Substitutions in a nanobody designed against ribonuclease VapC

The target was ribonuclease VapC from Alphaproteobacteria: MIYLDTSVLIAAHTIEPESDRALTWLAANSHEVLAISPWNLTEFASGLSRKVRTGKLLSEERDRTATAFAAFRHRTLEMLPLHPEHFESAAQMASIADTGLRASDALHLAIAAEAGCTLATFDKVFERAAHRFGVPIAKI

Starting nanobody, numbered sequentially along the chain: QVQLQESGGGLVQPGGSLRLSCAASGTGSSLDIAGWYRQAPGKERELVASILFEGFTSYAESVEGRFTISRDNVKNTLYLQMNSLKPEDTAMYYCRDFTSGSWGQGTQVTVSS

All structures and outcomes described here were computed, and no affinity was measured.

Round 1. Leu52→Asn replaced a CDR2 residue of the binder that packed against target His13 and Phe72. The complex was predicted to form less readily than with the parent, here the starting design. Asn52 made no lasting contact, suggesting that a short, polar side chain could not cover these two rings as leucine had.

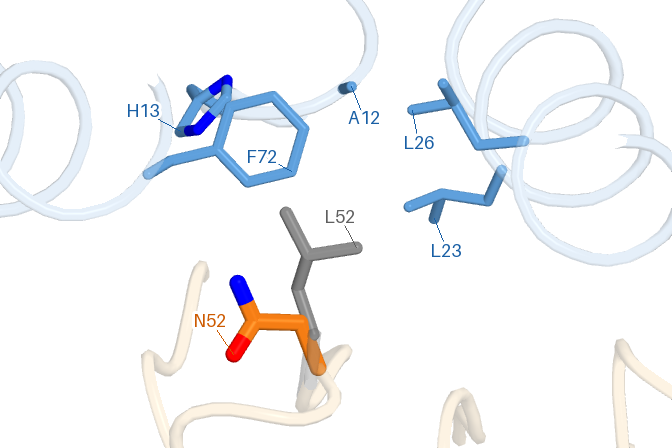
Leu52→Asn near target His13 and Phe72, with the old side chain gray, the new one orange and target residues blue. Only one of the repeated predictions is pictured each time, with dashes for its possible hydrogen bonds; only those that persist from model to model count as bonds in the text.

Round 2. Phe98→Asn altered a CDR3 residue lying against Asp20, Leu23 and Thr24 of a target helix. Much of the predicted affinity was lost. Asn98 still touched Leu23 and formed hydrogen bonds to Asp20 and Thr24, but these apparently could not make up for the broad nonpolar face of the ring.

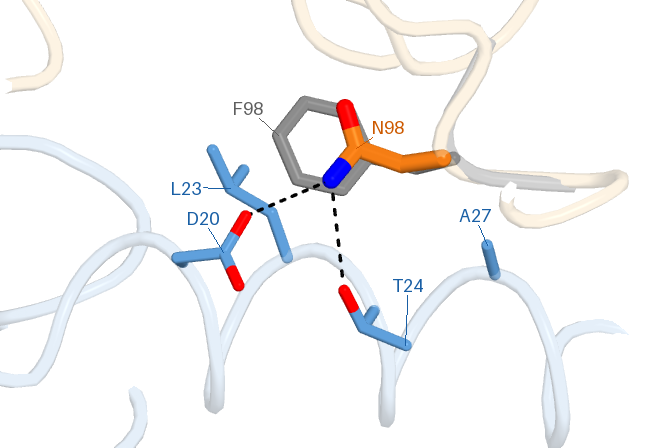
Phe98→Asn with target Asp20, Leu23 and Thr24.

Round 3. Ser58→Leu and Tyr59→Thr, in CDR2, were combined with Phe98→Leu. Ser58 had hydrogen-bonded to the backbone of target His13 and rested on the Thr14–Ile15 loop. Tyr59 had grazed target Ile15, Glu61 and Arg64, and Phe98 had covered the Asp20 helix. The combination was a heavy loser for predicted binding. No reliable binding arrangement emerged, and no single substitution could be blamed.

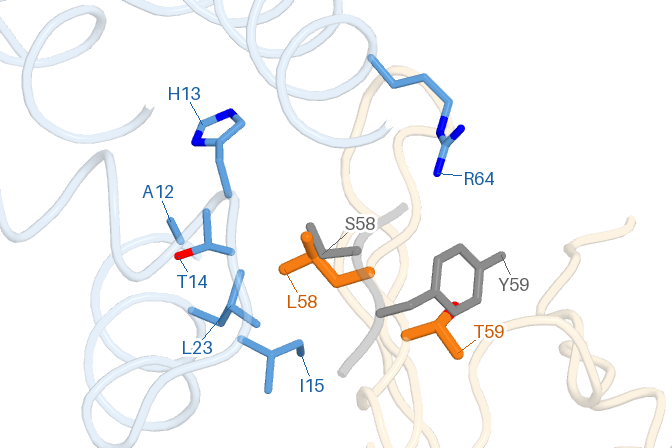
Ser58→Leu and Tyr59→Thr with target His13, Thr14, Ile15 and Arg64.

Round 4. Phe53→Tyr, Ser58→Gly and Thr99→Ile were made together. Phe53, in CDR2, had packed on target Ser30 and Phe72, Ser58 on the Thr14–Ile15 loop, and Thr99, in CDR3, only lightly on Ala27. The modelled interface was poorer than the parent's. Tyr53 met target Phe72 and Thr76, Ile99 pressed on Ala27, and Gly58 merely brushed Ile15. Lost packing at position 58 may have contributed, although it was not tested alone.

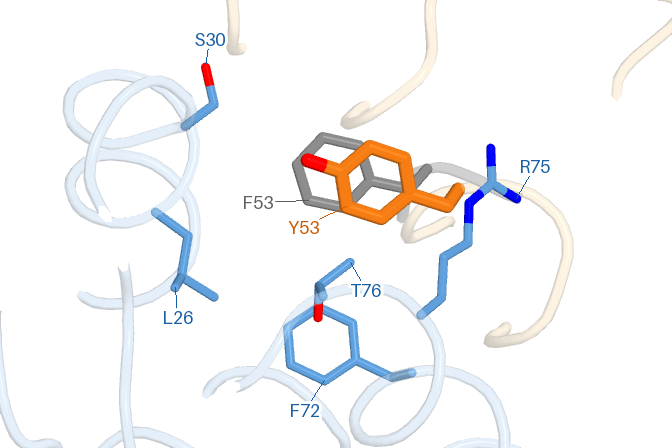
Phe53→Tyr with target Ser30, Phe72 and Thr76.

Round 5. Leu52→Asn was joined by Glu54→Arg and Phe98→Arg. Leu52 had contacted target His13 and Phe72, Glu54 in CDR2 had formed a salt bridge with Arg75, and Phe98 had covered the Asp20 helix. This binder was predicted to grip the target far worse, and it could not be placed with confidence. Removing two hydrophobic contacts while putting a positive charge near target Arg75 offered a plausible, collective explanation.

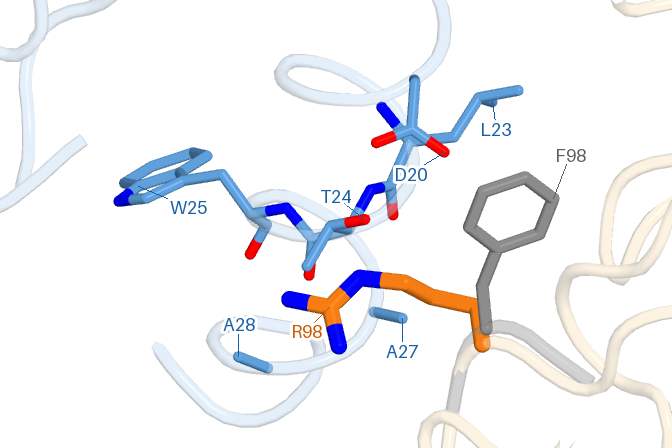
Phe98→Arg, laid onto the parent's pose, with target Asp20, Leu23 and Thr24.

Round 6. Thr99→Leu changed a residue that only skimmed target Ala27. Predicted binding deteriorated. Leu99 packed against Ala27, so the contacts did not explain the decline; added hydrophobic contact was evidently no guarantee of improvement.

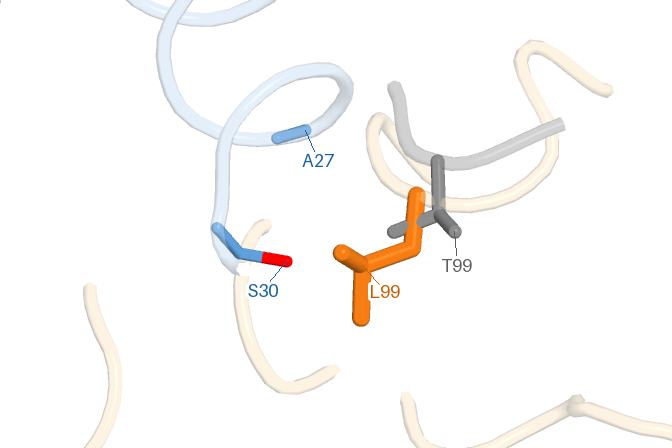
Thr99→Leu with target Ala27 and Ser30.

Round 7. Leu52→Arg exchanged the side chain packed on target His13 and Phe72. The complex was expected to form less readily. Arg52 reached His13 and Leu23 but left Phe72 and found no salt bridge. Together with the asparagine result, this suggested a preference for a nonpolar residue here.

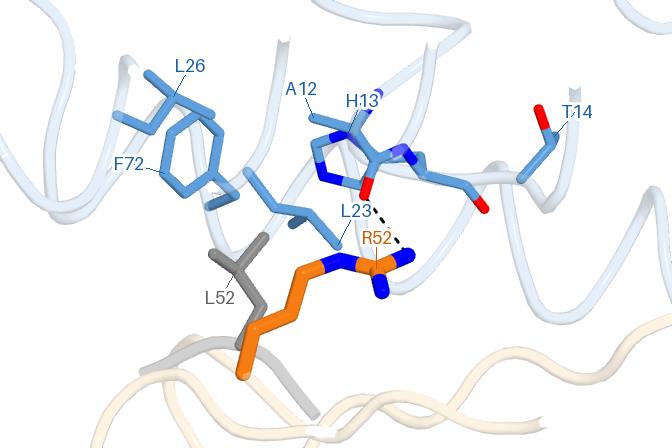
Leu52→Arg with target His13, Leu23 and Phe72.

Round 8. Tyr59→Phe removed the hydroxyl from a residue in glancing contact with target Ile15, Glu61 and Arg64. Predicted affinity was neither gained nor lost, and the parent was kept. Phe59 still brushed Ile15 and Glu61, implying that the hydroxyl contributed little.

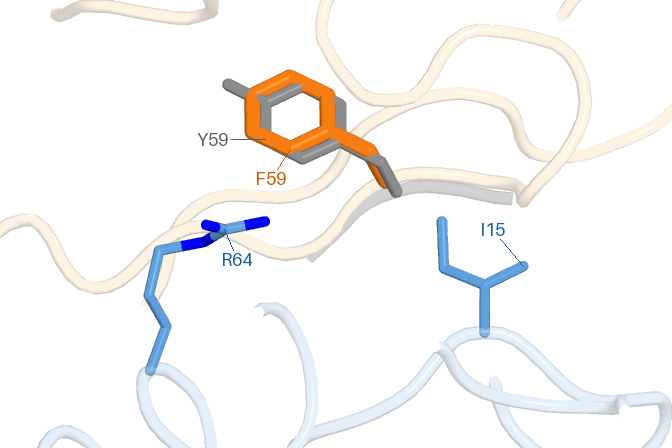
Tyr59→Phe with target Ile15 and Arg64.

Round 9. Ser50→Ile, in CDR2, accompanied Ser58→Asp and Phe98→Thr. Ser50 had grazed target Ile15 and Leu23, Ser58 had bonded to the His13 backbone, and Phe98 had covered the Asp20 helix. The set counted as a large setback for predicted binding. No dependable pose was found. Losing the Phe98 ring may have sufficed, as in round 2, but the three effects were inseparable.

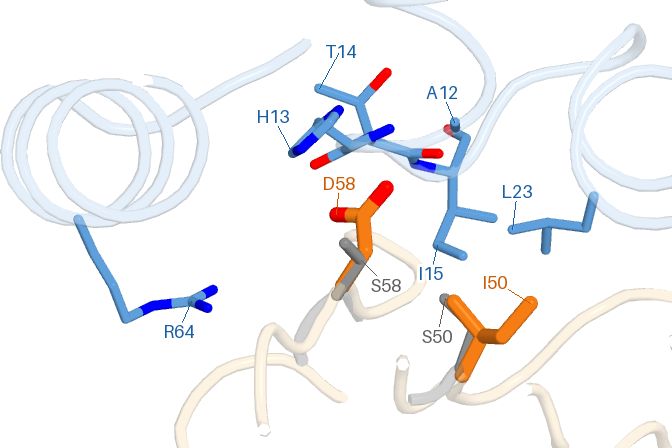
Ser58→Asp and Ser50→Ile, laid onto the parent's pose, with target His13, Ile15 and Leu23.

Round 10. Phe56→Tyr added a hydroxyl to a CDR2 ring resting on target Ala68, Ala71 and Phe72. The computed interface was about as good as that of the parent, which was retained. Tyr56 packed on target His13, Thr65 and Ala68 and hydrogen-bonded to the His13 backbone, apparently trading one set of contacts for another of similar value.

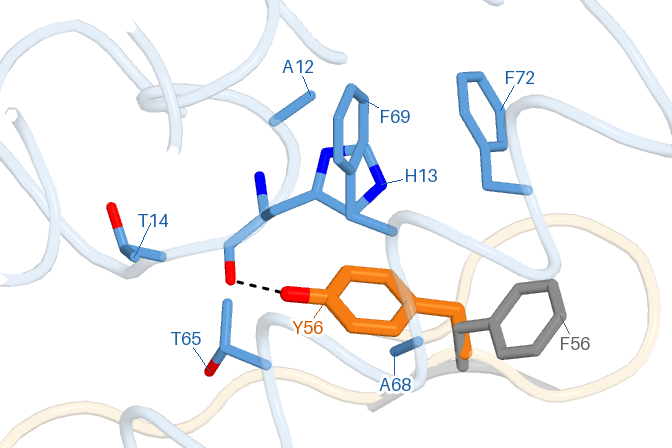
Phe56→Tyr with target His13, Thr65, Ala68 and Phe72.

Round 11. Ser58→Ala was combined with Thr99→Ser and Gly101→Glu, both in CDR3. Ser58 had engaged target His13, Thr14 and Ile15, Thr99 had skimmed Ala27, and Gly101 had no regular partner. This binder was predicted to grip the target better and became the parent. Ala58 lost the hydrogen bond but kept the loop packing, Ser99 still grazed Ala27, and Glu101 reached target Thr24. Binder Phe56 also exchanged target Ala71 for His13 and Thr65. The hydrogen bond thus appeared dispensable, although no one substitution could be credited.

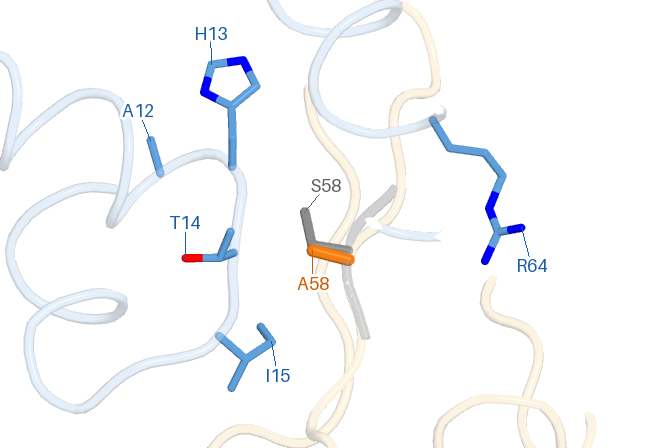
Ser58→Ala with target His13, Thr14 and Ile15.

Round 12. Ser50→Val, Ala58→Gln and Phe98→Ser replaced residues that had, respectively, grazed target Ile15 and Leu23, packed on Thr14 and Ile15, and covered the Asp20 helix. Modelled binding deteriorated sharply. Val50 and Ser98 both touched target Leu23, while Gln58 bonded to the His13 backbone but gave up the loop packing. Reduced nonpolar coverage at positions 58 and 98 was a possible cause.

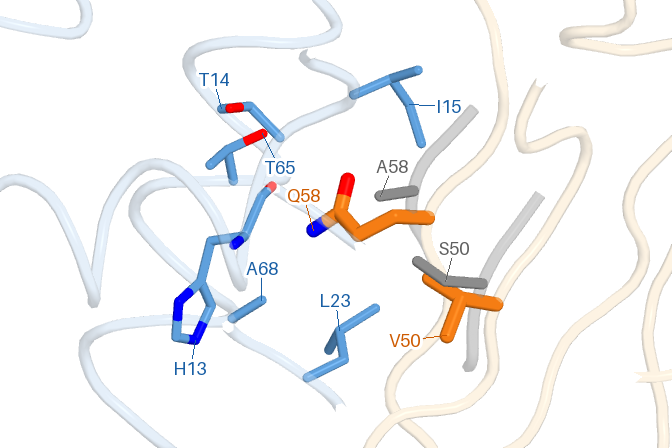
Ala58→Gln and Ser50→Val with target His13, Ile15 and Leu23.

Round 13. Ser50→Arg lengthened a side chain that had only brushed target Ile15 and Leu23. The complex was predicted to form far less readily. Arg50 hydrogen-bonded to the backbone of target Ala12 and His13 and packed on Leu23. However, binder Ile33 lost target Leu26, and binder Phe56 lost His13 and Thr65, suggesting that the bulky, charged residue disturbed the surrounding fit.

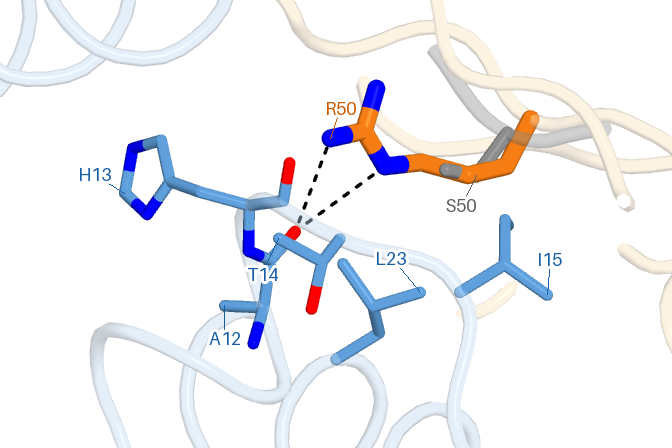
Ser50→Arg with target Ala12, His13 and Leu23.

Round 14. Glu54→Asp shortened the side chain that packed against target Arg75 and formed a salt bridge with it. Predicted affinity was gained, and this variant became the parent. Asp54 lost the bridge and only grazed target Phe72. Elsewhere, binder Phe53 gained target Thr76, and binder Phe56 and Thr57 engaged target Arg64, the latter through a backbone hydrogen bond. Binder Glu64 lost its salt bridge to target Arg64, and Glu101 left target Thr24. The shorter acid may have let CDR2 settle more favorably.

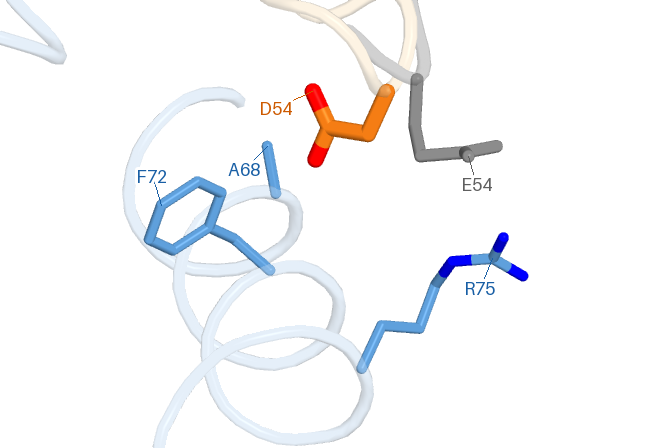
Glu54→Asp with target Phe72 and Arg75.

Round 15. Phe53→Gln replaced a ring packed on target Phe72 and Thr76. The substitution was neutral for predicted binding and was not adopted. Gln53 had no persistent contact, so the ring's packing seemed to add little.

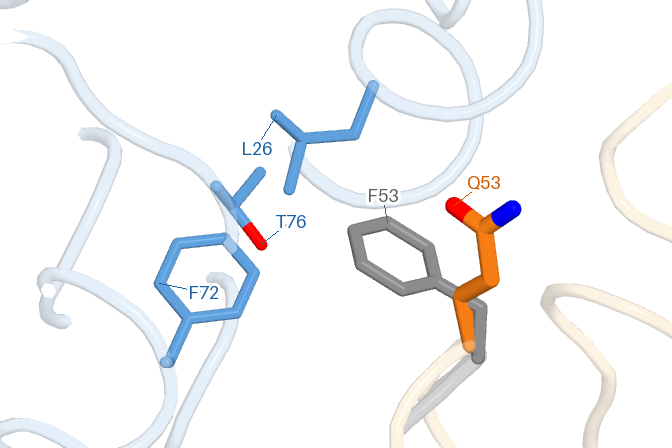
Phe53→Gln with target Phe72 and Thr76.

The best design came from round 14 and carried Glu54→Asp, Ser58→Ala, Thr99→Ser and Gly101→Glu. Its interface was modelled with confidence, and its predicted binding far exceeded that of the starting design.

Final sequence: QVQLQESGGGLVQPGGSLRLSCAASGTGSSLDIAGWYRQAPGKERELVASILFDGFTAYAESVEGRFTISRDNVKNTLYLQMNSLKPEDTAMYYCRDFSSESWGQGTQVTVSS

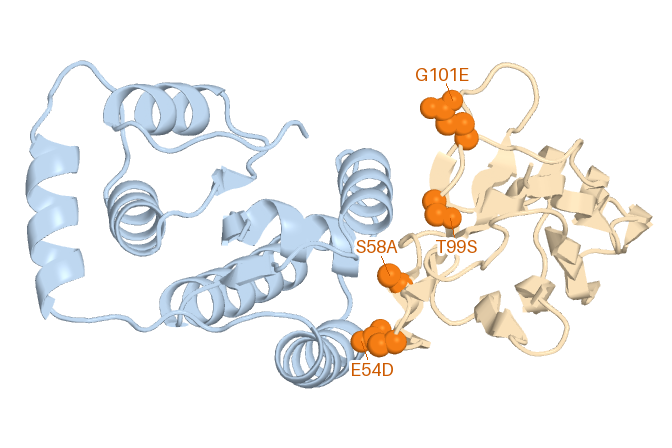
The final complex, with the target pale blue, the binder pale orange and side chains differing from the start as orange spheres.

The predictions favored nonpolar coverage of the target helices: phenylalanine at binder position 98 over Asp20, Leu23 and Thr24, leucine at 52 against His13 and Phe72, and either phenylalanine or tyrosine at 56 beside Ala68. Small residues appeared to suit positions 50, 58 and 99, with alanine at 58 preserving contact with the target's Thr14–Ile15 loop. Aspartate was preferred to glutamate at 54, while 53 accepted glutamine and 59 phenylalanine.

Several binder residues supported the final interface but were never varied. Ile33 lay on target Leu23, Leu26 and Ala27, and framework Leu47 and Ala60 on target Ile15. Tyr37 and Arg96 offered target Asp20 a hydrogen bond and a salt bridge, and Thr57 hydrogen-bonded to target Arg64.

The predictions argued against replacing Phe98, placing polar or charged residues at 52, and adding arginine at 50 or leucine at 99. New hydrogen bonds brought no predicted benefit where they came at the expense of existing packing.